Mutating a nanobody against a mycobacterial oxidoreductase

The target is an SDR family NAD(P)-dependent oxidoreductase from Mycobacteriaceae.

Target sequence: MTRLMKHSIVAVVLDAGTDAGLATAHSLLAEGHRVVVTARQAGPLVRITHGYPADRIYALAADTHDRGQFDQVLALTRARFGRVDMIVDPELYRSVLPASA

Starting nanobody, numbered sequentially rather than by an antibody scheme: QVQLVESGGALVQPGGSLRLSCAASGFPIYRLSMRWYRQAPGKEREWVAAISRVGDTKTYEDSVKGRFTISRDDARNTVYLQMNSLKPEDTAVYYCAAGMWMRPGTLYDESTVTHWGQGTQVTVSS

This is the structural model for those sequences.
Amino acid sequence: MTRLMKHSIVAVVLDAGTDAGLATAHSLLAEGHRVVVTARQAGPLVRITHGYPADRIYALAADTHDRGQFDQVLALTRARFGRVDMIVDPELYRSVLPASA
Amino acid sequence: QVQLVESGGALVQPGGSLRLSCAASGFPIYRLSMRWYRQAPGKEREWVAAISRVGDTKTYEDSVKGRFTISRDDARNTVYLQMNSLKPEDTAVYYCAAGMWMRPGTLYDESTVTHWGQGTQVTVSS
Repeated sequence: MTRLMKHSIVAVVLDAGTDAGLATAHSLLAEGHRVVVTARQAGPLVRITHGYPADRIYALAADTHDRGQFDQVLALTRARFGRVDMIVDPELYRSVLPASA
Repeated sequence: QVQLVESGGALVQPGGSLRLSCAASGFPIYRLSMRWYRQAPGKEREWVAAISRVGDTKTYEDSVKGRFTISRDDARNTVYLQMNSLKPEDTAVYYCAAGMWMRPGTLYDESTVTHWGQGTQVTVSS
């Protein structure tokens, strides 16, 4: 169990247009967190955001392998939700999960 | 595939210097916080230094402050640990580590590490 489970966070889920990205985003949302999901194309993000209110999830089309677009995702996340606590690669998140509340 | 590979570990005399390198592949390091840990024989692995993803914040364990410097070169996808004024108690396997958490209080916590290198041996002995 970590200190991190005691507070809601703002997470940015990278390359989220995959089944792993959907699972990661929904796991974070289920834990009470706010989530930005990003992918090179907006289409794959639609299913992730379905059923969640705009104060919990925000979708951004961006190529986060481009440093400038990545920095802009972070800036827009801060503007929308006030902070960035975690930048999540879905493949890494599945293999190293923090203790849950 | 995501990989961290340390190099630069060596046998060195007390008072000497070494520079460790950590080359990352499979992801750009500007997405992650980067850290160095070390483990001496028979001891727990301990945090040594951390650098923010932007590189504007560098933090160090008290026993290495003023002697060690962490840095990053995003163009080479590499993190460095410059170790000066080495002492026998710095003898350890040094590990590069990466994490997804960005809050300052999480940078030293091993539970937030997502990837470890295999380590490089530093021996400080006369």

All structures and outcomes here are computed rather than measured, with each effect judged by comparing predicted interfaces.

Mutant 1. Leu32→Arg changes a residue in the binder's CDR1 loop that has no steady contact with the target. The result is a predicted gain, and the mutant becomes the running best. Arg32 lies against target Ile87 and Tyr93 and hydrogen bonds to the Ile87 backbone, while binder Met100 loses target Leu92. Arginine's length and polar tip probably let it reach partners that leucine cannot.

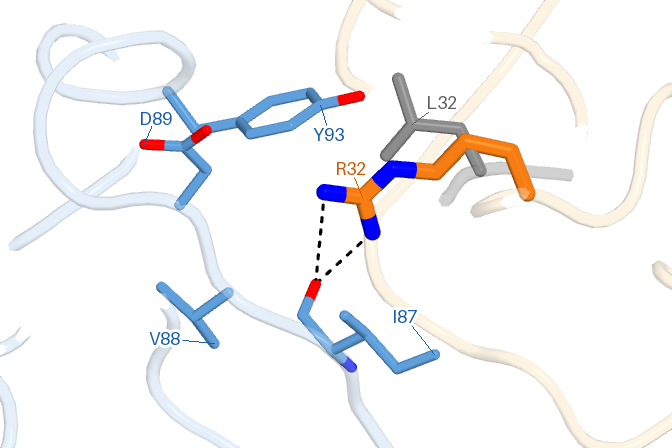
Leu32→Arg, with the old side chain in gray, the new one in orange, and target Ile87, Val88, Asp89 and Tyr93 in blue. Dashes in these pictures mark polar contacts in a single prediction; the text goes by what most predictions agree on, which may be fewer bonds.

Mutant 2. In CDR3, Met102→Gln replaces a residue that touches target Asp85 and Ile87 and pairs backbone to backbone with Asp85. The mutant ranks higher, so Gln102 joins Arg32 in the running best. The pose shifts and the backbone bond moves to Ile87. Binder Arg31 gains a salt bridge to target Asp15, though binder Arg32 loses its bond to Ile87. The benefit may come from this overall reseating more than from glutamine's own contacts.

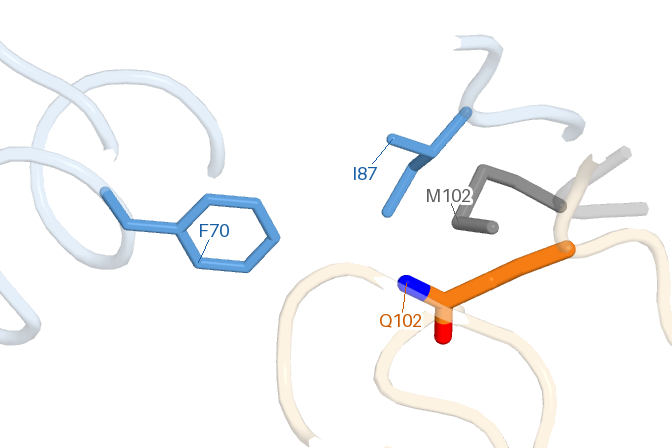
Met102→Gln near target Phe70 and Ile87, with the old binder laid onto the new pose.

Mutant 3. Met100→Arg puts a charge where the binder's CDR3 rests on target Tyr93 and Val96. It is predicted to destabilize the complex, and Met100 stays. Arg100 only grazes target Asp89, Leu92 and Tyr93. A new salt bridge from binder Arg32 to Asp89 apparently cannot make up for the lost hydrophobic packing.

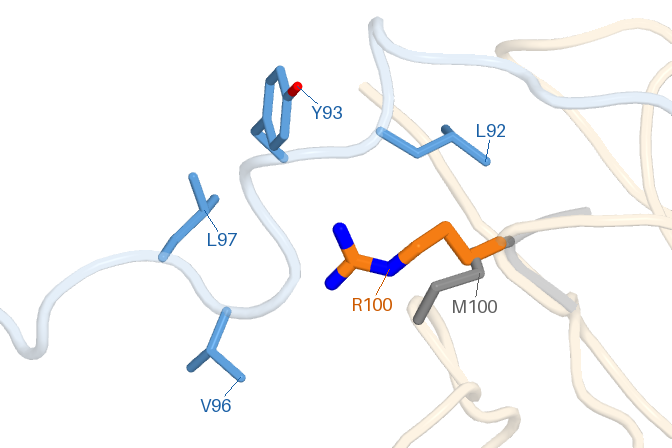
Met100→Arg beside target Leu92, Tyr93, Val96 and Leu97.

Mutant 4. Pro104→Ser alters a CDR3 residue that just brushes target Asp85. A large predicted loss follows, leaving the running best unchanged. Ser104 holds no steady contact, and the pose shifts, parting binder Arg32 from target Leu92 and binder Val54 from target Val84. Proline's light contact does not explain so large an effect, but its rigid ring may help shape the loop.

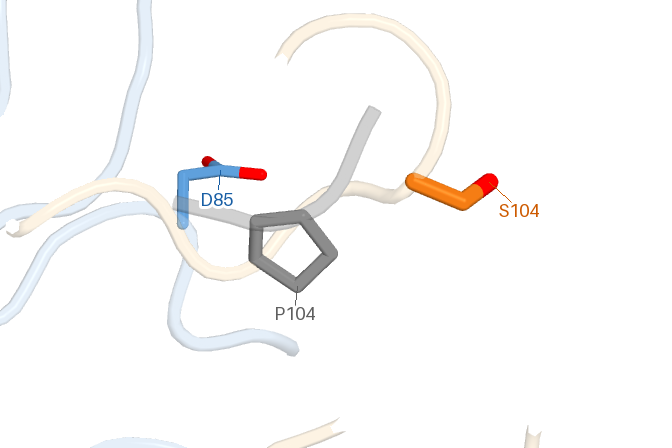
Pro104→Ser next to target Asp85.

Mutant 5. Ser111→Tyr adds an aromatic ring at a CDR3 position with no stable target contact. The mutant ranks far lower and is dropped. It cannot be placed on the target with confidence, so contacts offer no explanation. The bulky ring might disturb the loop's conformation.

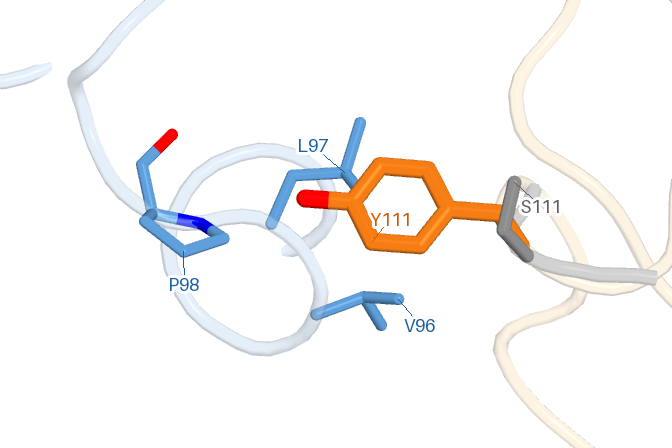
Ser111→Tyr laid onto the earlier design's pose, with target Val96, Leu97 and Pro98.

Mutant 6. Arg103→Leu removes the charge from a CDR3 residue lying against target Met86. It underperforms in silico, so Arg103 remains. Leu103 sits on target Asp85 in a shifted pose, where binder Met100 gains contacts along target residues 86 to 88 but CDR1 loses some around target Thr64, His65 and Arg67. That trade appears to be unfavorable.

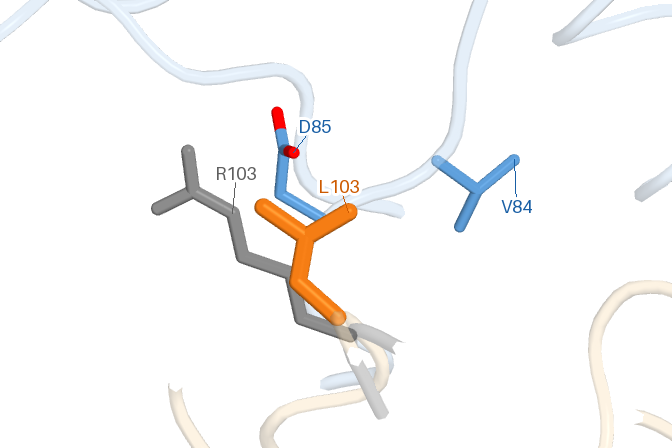
Arg103→Leu near target Val84 and Asp85, with the old binder laid onto the new pose.

Mutant 7. Arg31→Ala shortens a CDR1 side chain that forms salt bridges with target Asp15 and Asp89, hydrogen bonds with Thr64 and His65, and presses against Leu14, His65 and Phe70. The mutation is predicted to be severely damaging and is not kept. No reliable pose emerges, probably because a methyl group supplies neither the reach nor the charge that this network needs.

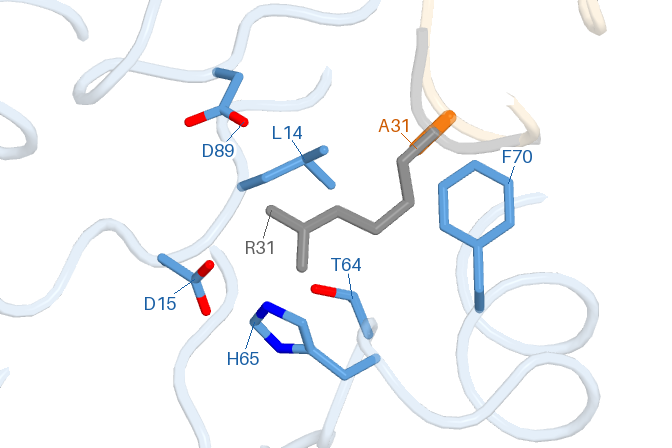
Arg31→Ala among target Leu14, Asp15, Thr64, His65, Phe70 and Asp89.

Mutant 8. Gln102→Ser puts a smaller polar residue where CDR3 leans on target Ile87 and pairs with its backbone. This ranks far below the running best, which keeps glutamine. Ser102 bonds to the backbones of target Val84 and Asp85 instead, the pose shifts, and binder Arg31 loses its salt bridge to target Asp15. Serine seems to undo much of the reseating that came with glutamine.

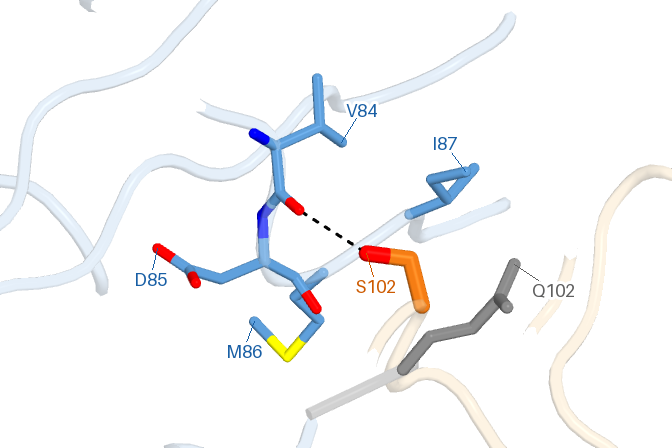
Gln102→Ser along target Val84 to Ile87, with the old binder laid onto the new pose.

Mutant 9. Gln102→Ala leaves a methyl group at the same binder position beside target Ile87. The predicted loss is large, and the mutant is set aside. Its placement on the target is uncertain. Alanine could in principle make the same backbone bond, so the side chain likely matters too: methionine, serine and alanine all lack glutamine's combination of length and polarity.

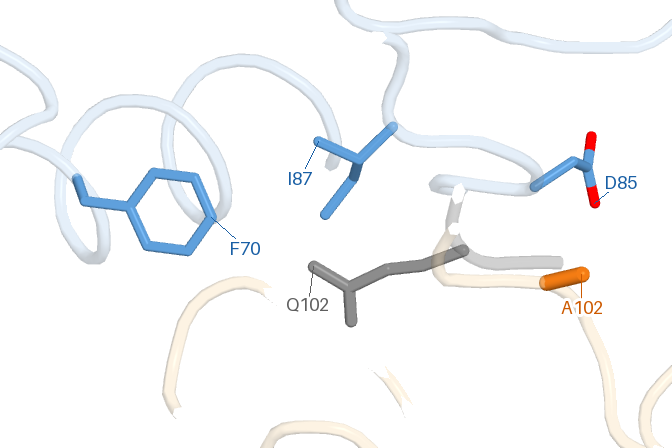
Gln102→Ala with target Phe70, Asp85 and Ile87.

Mutant 10. Arg31→Lys preserves the positive charge with which CDR1 engages target Asp15 and Asp89. It underperforms by a wide margin in silico, and arginine stays. The prediction settles on no dependable pose. Charge alone seems insufficient, perhaps because lysine's amine cannot reproduce the spread of hydrogen bonds offered by arginine's flat guanidinium group.

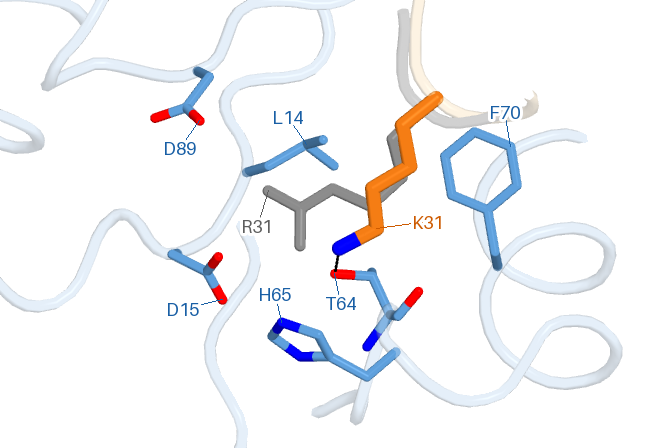
Arg31→Lys among target Leu14, Asp15, Thr64, His65, Phe70 and Asp89.

Mutant 11. Arg53→Gln neutralizes a CDR2 residue that rests on target Phe70 and forms a salt bridge with Asp71, while sitting near the like charge of target Arg67. It is predicted to destabilize the complex greatly and is discarded. Gln53 touches target Ile87 instead, while binder Gln102 loses its hold on Ile87 and binder Val54 loses target Met86. Arginine's favorable contacts probably outweigh any repulsion from Arg67.

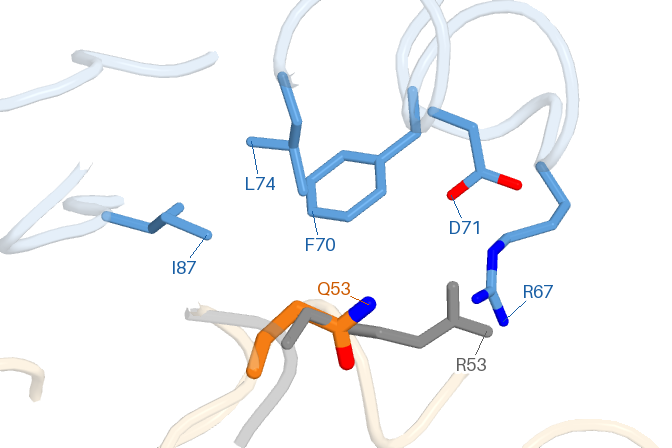
Arg53→Gln with target Arg67, Phe70, Asp71, Leu74 and Ile87.

Mutant 12. Also in CDR2, Val54→Ser replaces a side chain nestled against target Val84, Asp85, Met86 and Ile87. The mutant ranks far lower, so valine is retained. No convincing bound arrangement is found. This stretch of the target is mostly hydrophobic, and serine is plausibly too small and polar to cover it.

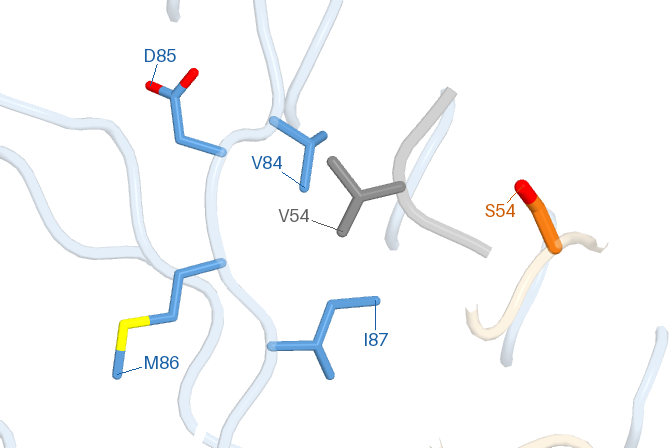
Val54→Ser laid onto the earlier design's pose, along target Val84 to Ile87.

Mutant 13. Tyr30→Gly removes the side chain of a CDR1 residue that lies against target Arg67 and Phe70 and hydrogen bonds to the backbones of His65 and Arg67. The outcome is a large predicted loss, and the running best stands. The mutant has no trustworthy pose. Losing the ring's broad surface is a likely cause, and glycine may also loosen the loop.

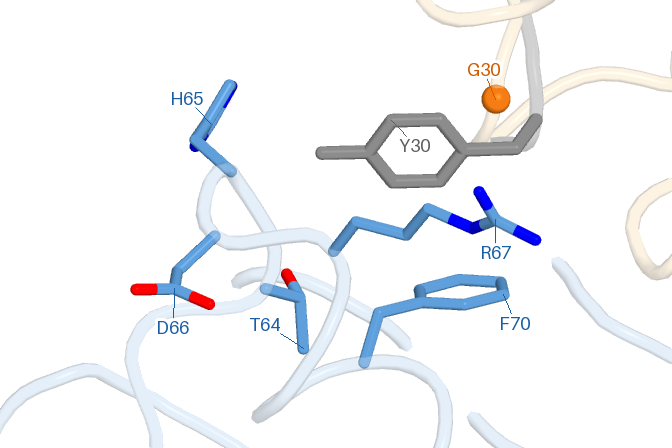
Tyr30→Gly laid onto the earlier design's pose, with target Thr64 to Arg67 and Phe70.

Mutant 14. Arg32→Thr puts a short, branched residue at a CDR1 position that now touches target Leu92. It ranks lower, and Arg32 is kept. Thr32 finds no steady partner, and in the shifted pose binder Pro28 and Arg31 no longer pack against target His65. As with the original leucine, limited reach is the likely problem.

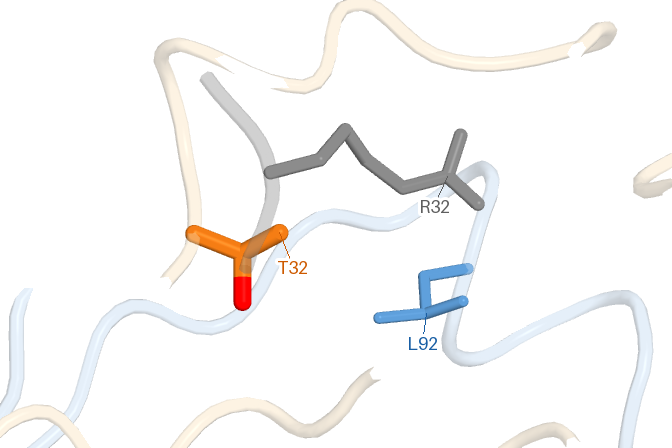
Arg32→Thr beside target Leu92.

Mutant 15. Arg31→Leu offers a purely hydrophobic side chain where the binder's arginine meets target Leu14 and Phe70 along with its polar partners. This is predicted to be highly damaging and is not carried forward. The complex cannot be modelled with confidence. Leucine might suit the nonpolar neighbors, but it cannot pair with target Asp15 or Asp89.

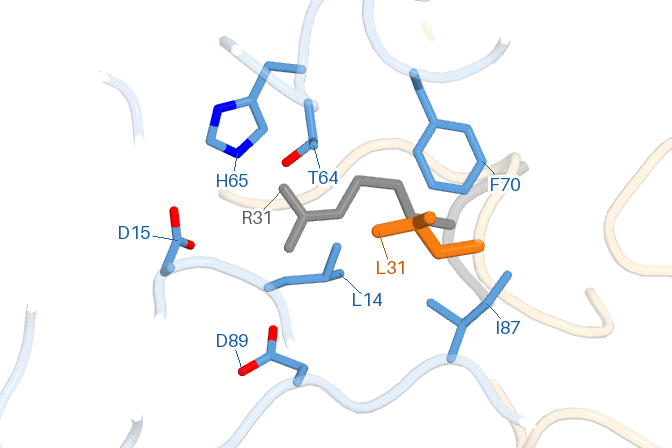
Arg31→Leu among target Leu14, Asp15, Thr64, His65, Phe70, Ile87 and Asp89.

Mutant 16. Tyr30→Ser keeps a hydroxyl but removes the ring where CDR1 meets target His65, Arg67 and Phe70. The mutant falls far below the running best in silico and is dropped. Its binding mode is unresolved. Taken with the glycine result, this suggests that the position needs tyrosine's size and aromatic surface.

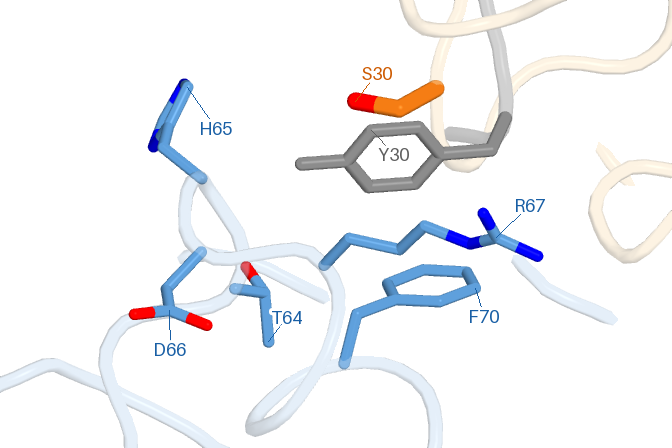
Tyr30→Ser laid onto the earlier design's pose, with target Thr64 to Arg67 and Phe70.

The best design overall is mutant 2, which carries Leu32→Arg and Met102→Gln. It ranks far higher than the starting nanobody, and its interface is predicted with moderate confidence.

Final sequence: QVQLVESGGALVQPGGSLRLSCAASGFPIYRRSMRWYRQAPGKEREWVAAISRVGDTKTYEDSVKGRFTISRDDARNTVYLQMNSLKPEDTAVYYCAAGMWQRPGTLYDESTVTHWGQGTQVTVSS

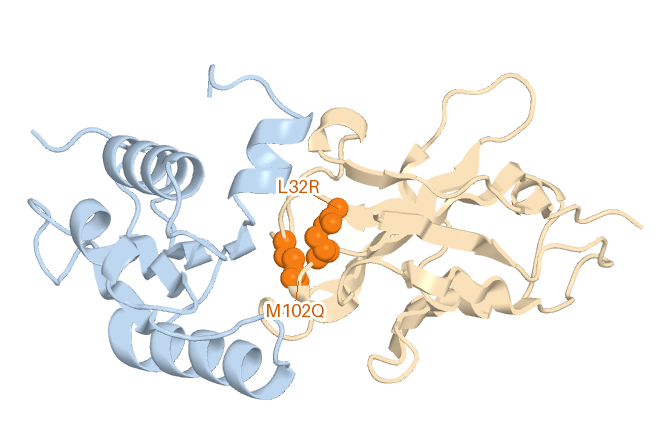
The whole final complex, with the target in pale blue, the binder in pale orange, and the side chains of binder Arg32 and Gln102 as orange spheres.

Against this target, the predictions favor a binder that engages with all three CDR loops. In CDR1, they favor an aromatic tyrosine at position 30, against target Arg67 and Phe70, and arginine at 31, linking target Asp15, Asp89, Thr64 and His65. Position 32 does best with a long arginine that reaches target Leu92. In CDR2, they favor a positive Arg53 facing target Asp71 and a hydrophobic Val54 on target residues 84 to 87. Framework Asp74 also forms a salt bridge with target Arg67, though its contribution is untested.

In CDR3, the preference is for nonpolar Met100 on target Tyr93 and Val96, long and polar Gln102 at target Ile87, and Arg103 against target Met86. The predictions argue against shrinking binder positions 30, 31, 32, 54 or 102, neutralizing 53 or 103, adding a positive charge at 100, or treating lysine as a substitute for Arg31. They also call for care with residues that make little or no contact, since both Pro104→Ser and Ser111→Tyr bring large predicted losses.